Designing a nanobody against a Bacteroidota cupin protein

The target is a cupin domain-containing protein from Bacteroidota, or possibly one domain of it. Its site spans strands, loops and short helices, mixing aromatic side chains with many arginines and lysines.

Target sequence: MISKKIIYGCEGRGDAGIPYLTRYTLIQRKTWQLCLHVFHRSDHPDFHDHPWNFWTLVLWRGYIERLPGGKSRRIWPGMLLYRPATHAHWVQLHPIYDRNTQDRAKIGKRLGERTAVTLCLMGRRRRVWGFFTEGSWVTWYNYFIKKGCL

Starting nanobody: QVQLQESGGGLVQAGGSLRLSCAASGGISDNYITGWFRQAPGKEREFVAASDGALDTTYYADSVRGRFTISRDNAKNTVYLEMNSLKPEDTAVYYCAALSEWDGFPYLPKGDFFWGQGTQVTVSS

The two are predicted to dock like this:
């Protein structure tokens, strides 16, 4: 059975009603699952790692993968990527700019972000994941407690 | 929907032991991550221990490692925290928590995280 979940922000960040990602779980097993992800917004720019190893196939538009050390990588539709659970990143969607306005004050104004769609194969959960903030790694639960999201 | 009820708190002398229980109505499957958090007066809530049924693993905060043991009894839908060698700094309200899904994204699925009402643990010197 295919299930759908929409992941929103939280009250502590002031975005509780704003969608981040829609997940369609296509196949779920004890040690792996296959999901379709529709990204509505970029990740929060704190780098995070993951509880599982995963493969991502980018189906629509793609994104910029931000990496520690000021590095980034453009991820195009059709790319198939493997990432270990320890891989740290945040996903930035491509911005939408107003390029058709006659109003010079609005030329290049950011209008939003381009929705991206991926197919994600995730392995078993194998570790506690978290965020890299201010030179240290913080578990996801401590991170969200500090943000007022738990 | 899962509802959680803690019990087993109380007053105990330093060096003593206490066992907390968390009864879950609505059932706890192997796909739940269940755990314990605590909050001392004037401090932020902090992680204590968690049991991941899908990974058959447990996790502990450094401050309690070796002294506390988390376990679960699926037949009774109950999660336990065995606390040994208690110290005055363990004094806090202890909360049971459960998360029904874990997706690893940098946003928390608000509707899948459940908290109990808390039970007071006081460790006298």
């Amino acid at each position: 059975m295919i299930s759908k979940k929409i992941i929103y922000g939280c009250e502590g960040r002031g975005d509780a009603g704003i969608p981040y990602l829609t997940r369609y779980t296509l196949i779920q097993r004890k040690t792996w699952q296959l999901c379709l992800h529709v990204f509505h917004r970029s990740d929060h720019p704190d780098f995070h790692d993951h509880p599982w190893n995963f493969w991502t196939l980018v189906l629509w538009r793609g994104y910029i993968e931000r990496l520690p050390g000021g590095k980034s990588r453009r991820i195009w539709p059709g790319m198939l990527l493997y990432r270990p659970a320890t891989h740290a990143h945040w996903v930035q969607l491509h911005p939408i700019y107003d390029r058709n306005t006659q109003d010079r004050a609005k030329i290049g104004k950011r209008l939003g972000e381009r929705t991206a769609v991926t197919l994600c194969l995730m392995g078993r959960r194998r570790r506690v994941w978290g965020f890299f903030t201010e030179g240290s790694w913080v578990t996801w639960y401590n991170y969200f407690i500090k943000k007022g999201c738990l | 929907q899962v509802q959680l009820q803690e019990s087993g708190g109380g007053l105990v002398q330093a060096g003593g032991s206490l066992r907390l229980s968390c009864a879950a109505s609505g059932g706890i499957s192997d796909n739940y991550i269940t755990g314990w958090f605590r909050q001392a007066p004037g401090k932020e809530r902090e992680f204590v221990a968690a049991s991941d049924g899908a990974l058959d693993t447990t996790y502990y905060a450094d401050s309690v490692r070796g002294r506390f043991t988390i376990s679960r009894d699926n037949a009774k839908n109950t999660v336990y925290l065995e606390m040994n060698s208690l110290k005055p700094e363990d004094t806090a309200v202890y909360y049971c928590a459960a998360l029904s899904e874990w997706d690893g994204f940098p946003y928390l699925p608000k509707g899948d995280f459940f908290w109990g009402q808390g039970t007071q643990v006081t460790v006298s010197s």

Both chains are numbered sequentially, with no antibody numbering scheme. Every structure and outcome here is a computer's prediction, not a laboratory measurement.

At the start, the binder's CDR3 makes most of the contacts, lying against target Y20, W140 and their neighbours and forming salt bridges to K5 and R23. CDR1 and CDR2 meet the target loop around R125, while the framework touches Y141, I145 and L150. This binder is the first reference, meaning the best design so far, on which each new design is built and against which it is judged.

If you make L55Y, L99I, E101Q and G104S together, predicted binding stays about the same. In CDR2, Y55 keeps the leucine's packing on target R125 and R126 and adds a hydrogen bond to the R126 backbone. In CDR3, I99 loses steady contact with target W140, Q101 trades a salt bridge to K5 for a hydrogen bond to R125, and S104 reaches W129 and W140. The pose shifts, and gains and losses may cancel. The reference stays.

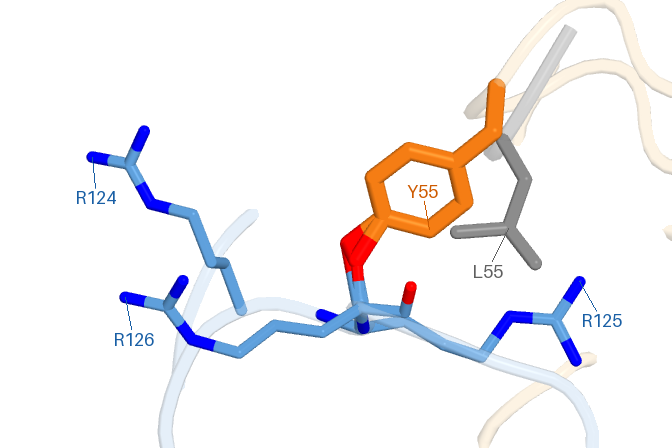
L55Y beside target R124, R125 and R126, with the old binder laid onto the new pose, the old side chain gray, the new one orange and target residues blue. Here and below, any dashes link polar atoms that lie close in one sampled model; a bond that most other predictions lack is treated as absent in the text.

The bottom line on D52E, E101R, D103R and L108W is poorer predicted binding. No reliable pose emerges, so only the old contacts can guide us. Binder E101 and D103 pair with target K5 and R23, and arginines would put positive charge against positive charge. That is a plausible cause, but lengthening D52, which pairs with R125, or enlarging L108 beside W140 could also matter.

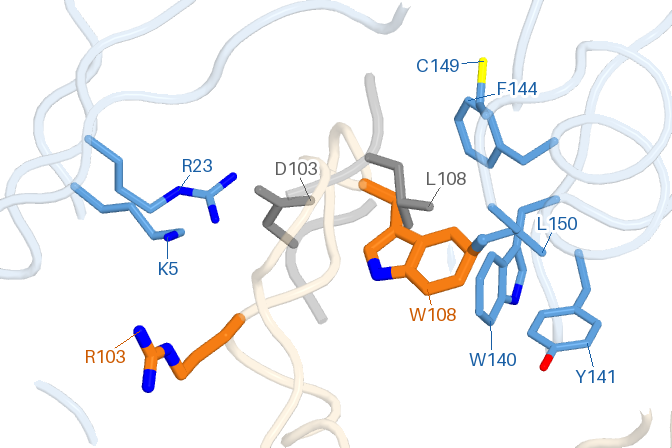
L108W and D103R with target K5, R23, W140, F144 and L150.

The next change is A54D, D103E, Y107M and D112E, and the modelled hold on the target is looser. Again the pose is too uncertain to read. Longer acids at binder 103 and 112 might misalign the salt bridges to target R23 and K5, and methionine lacks the ring and hydroxyl that Y107 presents near Y20 and S42. No single edit can be blamed.

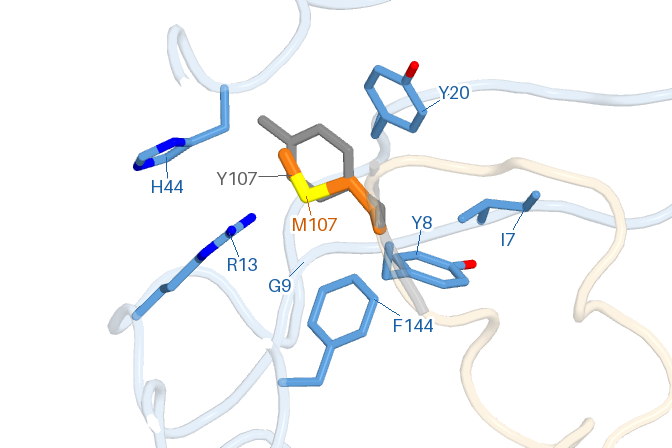
Y107M with target G9, R13, Y20 and H44.

L99V, in CDR3, leaves predicted binding much as it is. Valine still packs on target W140, suggesting that a smaller aliphatic group suffices, though binder L55 loses touch with R125. The starting binder remains the reference.

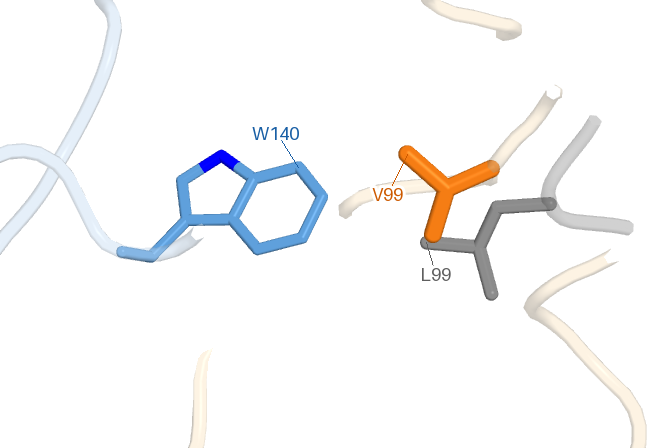
L99V beside target W140.

With P109S, also in CDR3, computed binding improves greatly over the reference. Proline only grazes target K5 and I7, whereas serine packs on C10, and several framework and CDR2 contacts rearrange. Removing the proline ring may let the loop settle against the target strand, with a small polar group suiting the space. S109 is carried forward.

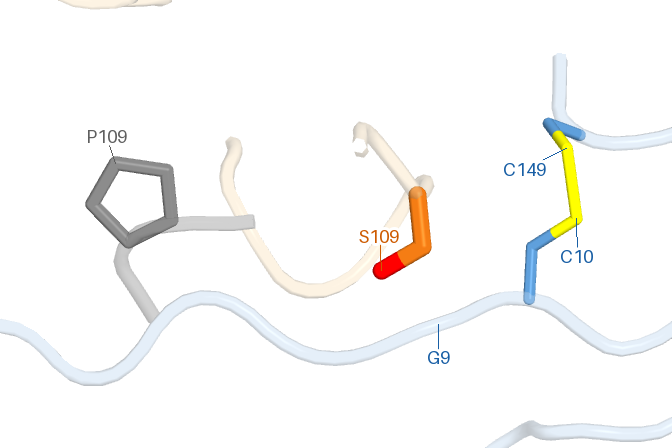
P109S near target G9, C10 and C149, with the old binder laid onto the new pose.

For the L108M variant, the predicted verdict is an impaired binder. Leucine packs on target W140, F144 and L150, while methionine misses L150, and binder D112 loses contacts with K5. Leucine's branched end probably fits this hydrophobic patch better than a flexible chain does, and it stays.

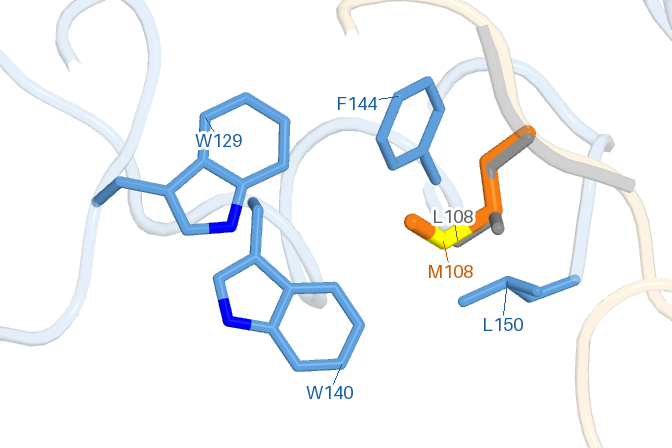
L108M among target W129, W140, F144 and L150.

If you make I33D, L55R, P106Q and Y107Q, predicted binding falls sharply. In CDR1, D33 gains a salt bridge to target R125 but gives up packing on W140. R55 leaves the R125 to V128 stretch for K30, Q33 and G123. Both glutamines hydrogen-bond to R13, but Q106 loses Y20 and Q107 loses R41 and D43. The pose shifts, and the new polar bonds apparently fail to repay the lost packing.

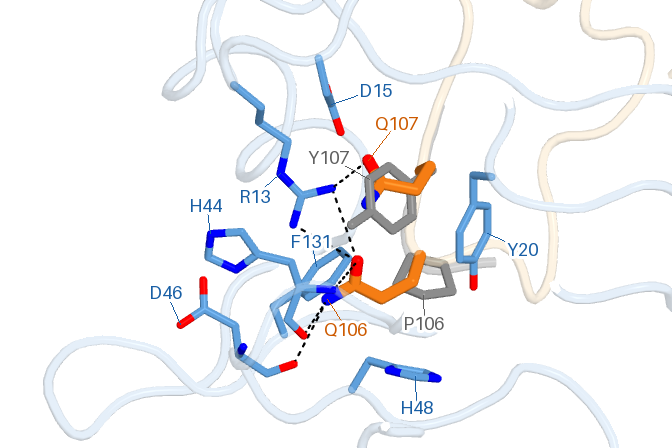
P106Q and Y107Q with target R13, Y20, H44, H48 and F131.

S109A comes down to poorer predicted binding. Alanine packs on target C10 just as serine does, so the contacts don't explain the drop. Since only the hydroxyl is removed, it presumably contributes something beyond small size, and S109 stays.

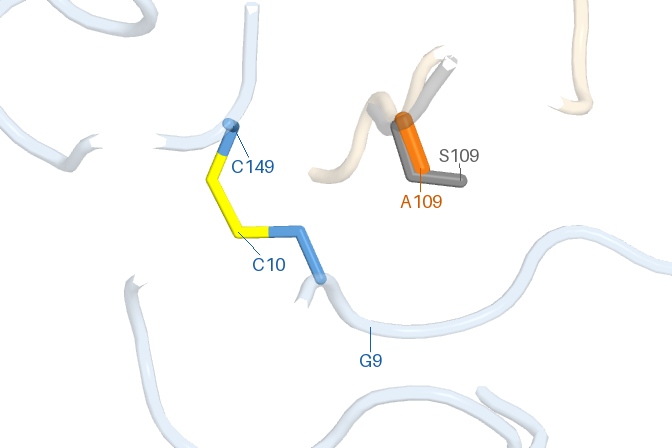
S109A near target G9, C10 and C149.

Change CDR3 by G104L, and the modelled hold tightens. Glycine only brushes target P51, W52 and W129, while leucine packs on P51, W129 and W140. It likely fills a vacant hydrophobic space among these rings, outweighing the hydrogen bond that binder W102 loses to Q33. The reference now carries L104 and S109.

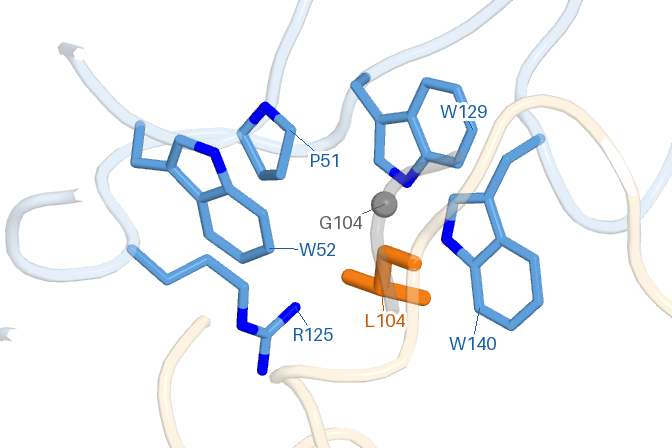
G104L among target P51, W52, W129 and W140.

N31M, in CDR1, weakens predicted binding. Both side chains make only glancing contact with target K30, so the contacts offer no explanation. A polar residue may simply suit this charged edge better, and N31 is kept.

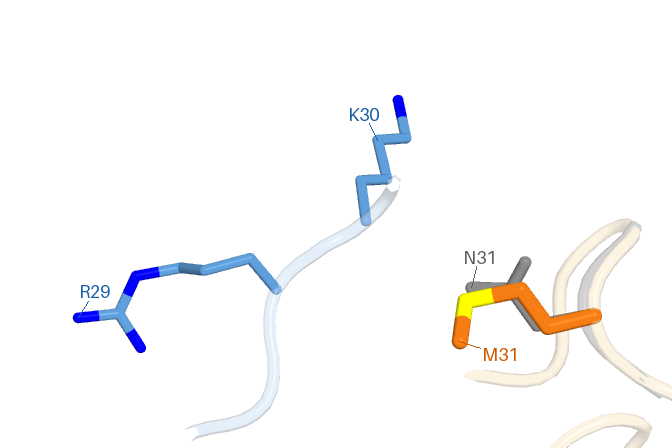
N31M near target R29 and K30.

With T34M, computed binding holds roughly steady against the reference. Neither residue makes lasting contact with the target from this CDR1 position, which fits the lack of effect. The edit is not carried forward.

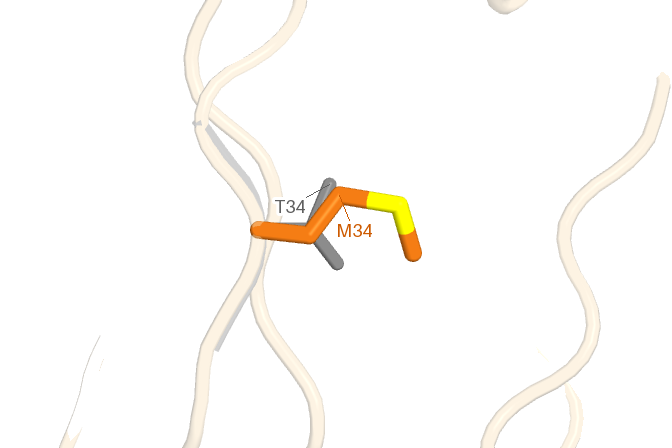
T34M, with no target residue close enough to be drawn.

The E101D variant is predicted to be an impaired binder. In the current reference, this CDR3 glutamate packs on target R125 and forms a salt bridge with it, and aspartate does both too. The contacts leave the loss unexplained, though a shorter acid may strain the loop to reach its partner. The reference stands.

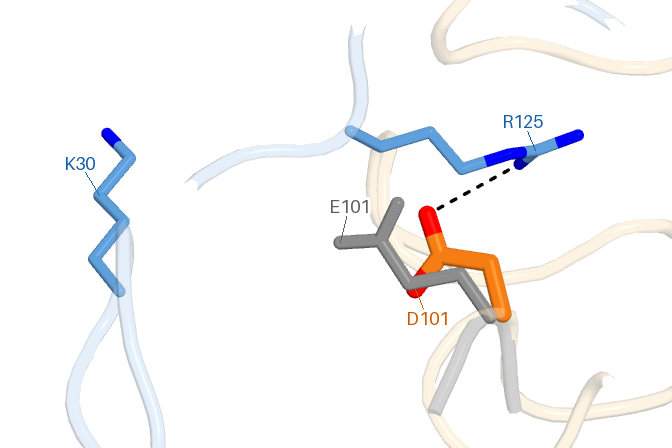
E101D near target K30 and R125.

If you make S109L, predicted binding goes down a long way. Leucine packs on target Y8 instead of C10, and elsewhere binder I33 loses W140 and W102 loses W52. The bulk probably displaces CDR3. Taken with proline and alanine, this suggests that position 109 needs to be both small and polar.

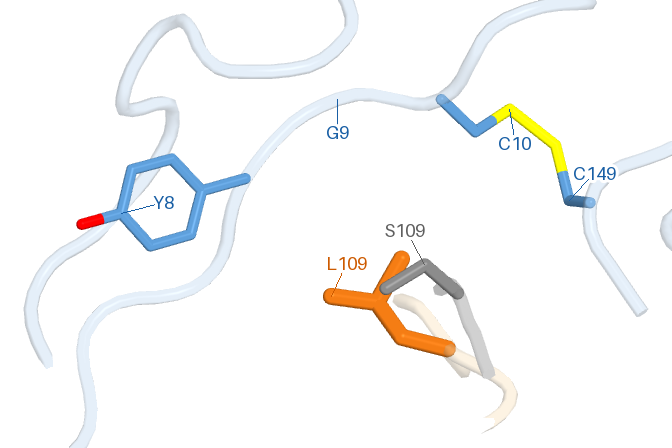
S109L near target Y8, G9, C10 and C149.

The bottom line on L99Y is poorer computed binding. Tyrosine scarcely reaches target W140, on which leucine packs, and binder D112 loses its salt bridge to K5. Given the valine result, this spot seems to suit a modest aliphatic side chain better than a large ring. L99 stays.

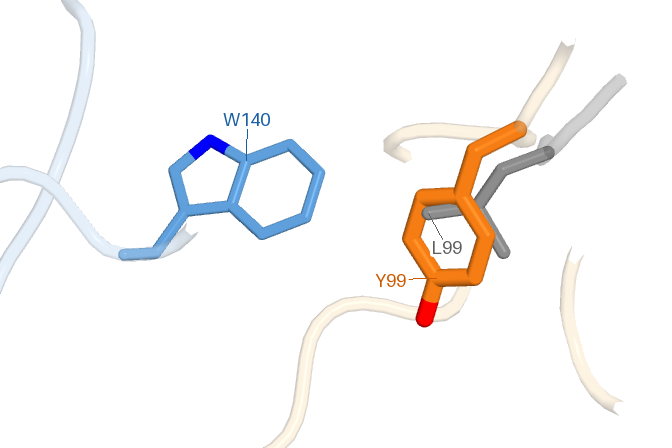
L99Y beside target W140.

The next change combines A54S, Y59V, Y107K and L108I, and the predicted hold is looser. In CDR2, S54 remains at the fringe of target R125, and V59 still packs on Y141. K107 keeps Y20 but loses the tyrosine's backbone hydrogen bonds and brings positive charge close to target R13 and R41. I108 retains only F144 of its hydrophobic patch, and binder D103 loses its salt bridge to R23. Repulsion and poorer packing are both plausible, and this design cannot separate them.

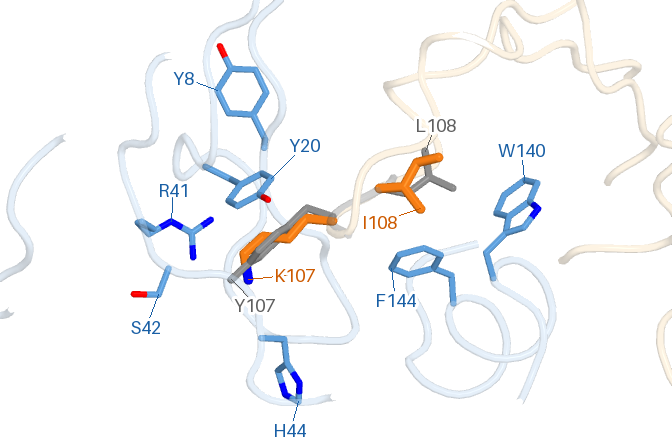
Y107K and L108I with target Y20, R41, H44, W140 and F144.

I33T, in CDR1, weakens modelled binding. Threonine still packs on target W140, so no lost contact accounts for it. A smaller, more polar side chain presumably covers the indole less well, and I33 is retained.

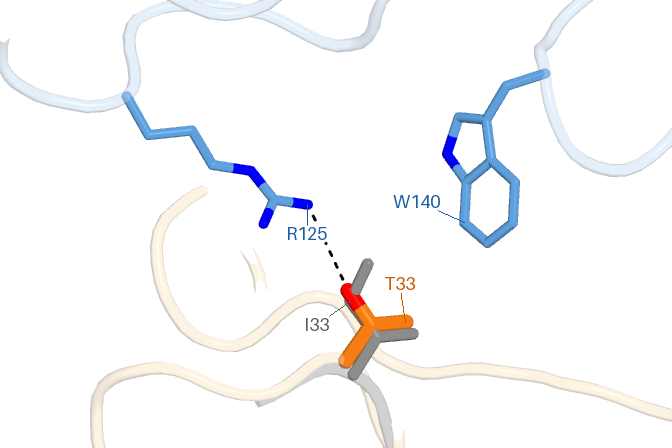
I33T near target R125 and W140.

With L55S, predicted binding deteriorates relative to the reference. Leucine lies along target R125, R127 and V128, whereas serine only skims V128, and binder D112 loses its salt bridge to K5. This CDR2 position probably needs nonpolar bulk to cover the arginine stems and the valine, so leucine stays.

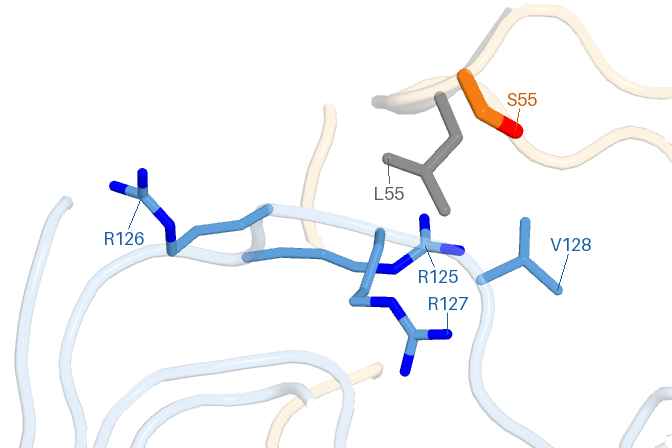
L55S beside target R125, R126, R127 and V128.

For the variant with A54L, E101G, Y107E and G111S, the predicted verdict is an improved binder. L54 packs on target R125, which alanine hardly reaches. G101 gives up the salt bridge to R125, while binder N31 gains a hydrogen bond to that arginine. E107 keeps Y20, hydrogen-bonds to H44 and forms salt bridges with R13 and R41, despite the nearby negative charge of D15. S111 makes no steady contact. An acid makes chemical sense where lysine faced repulsion, but the credit belongs to the whole set, which becomes the reference.

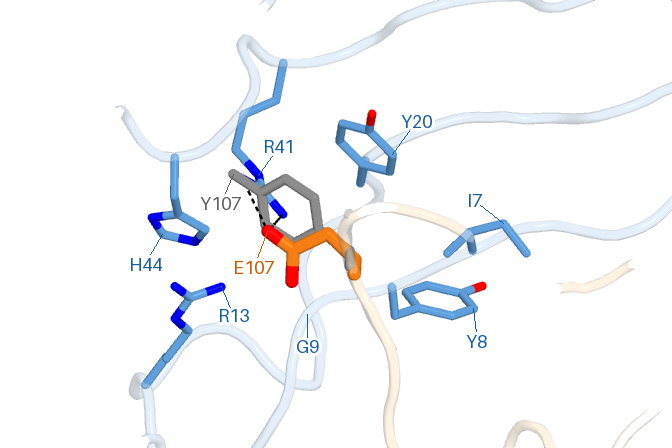
Y107E with target R13, Y20, R41 and H44.

That design is the best overall, carrying A54L, E101G, G104L, Y107E, P109S and G111S. It is predicted to bind far better than the start, with a confidently modelled interface.

Final nanobody: QVQLQESGGGLVQAGGSLRLSCAASGGISDNYITGWFRQAPGKEREFVAASDGLLDTTYYADSVRGRFTISRDNAKNTVYLEMNSLKPEDTAVYYCAALSGWDLFPELSKSDFFWGQGTQVTVSS

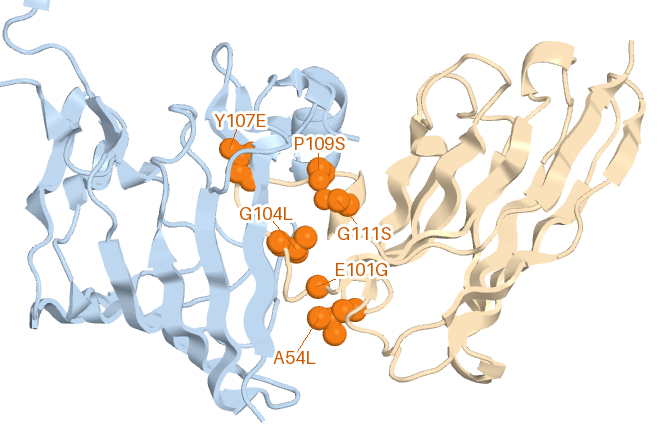
The whole final complex, with the target pale blue, the binder pale orange and side chains that differ from the start shown as orange spheres.

The predictions favor a binder whose CDR3 combines close hydrophobic fit with well-placed acids. The clearest evidence is for serine at binder 109 against target C10, leucine at 104 among P51, W129 and W140, and leucine at 108 on W140, F144 and L150. Aliphatic side chains at binder 33 and 99 also cover W140, and leucine at 55 covers the loop from R126 to V128. Binder W102, F105 and P106 pack broadly, though none is tested alone.

Around this core, the models pair binder D52 with target R125, D103 with R23, D112 with K5, and E107 with R13 and R41. Support for E107, as for L54 and G101, comes only from a combined design. The predictions argue against proline, alanine and especially leucine at 109, methionine at 108 or 31, tyrosine at 99, aspartate at 101, and small polar residues at 33 or 55. Less directly, they discourage positive charge facing the target's arginines and lysines.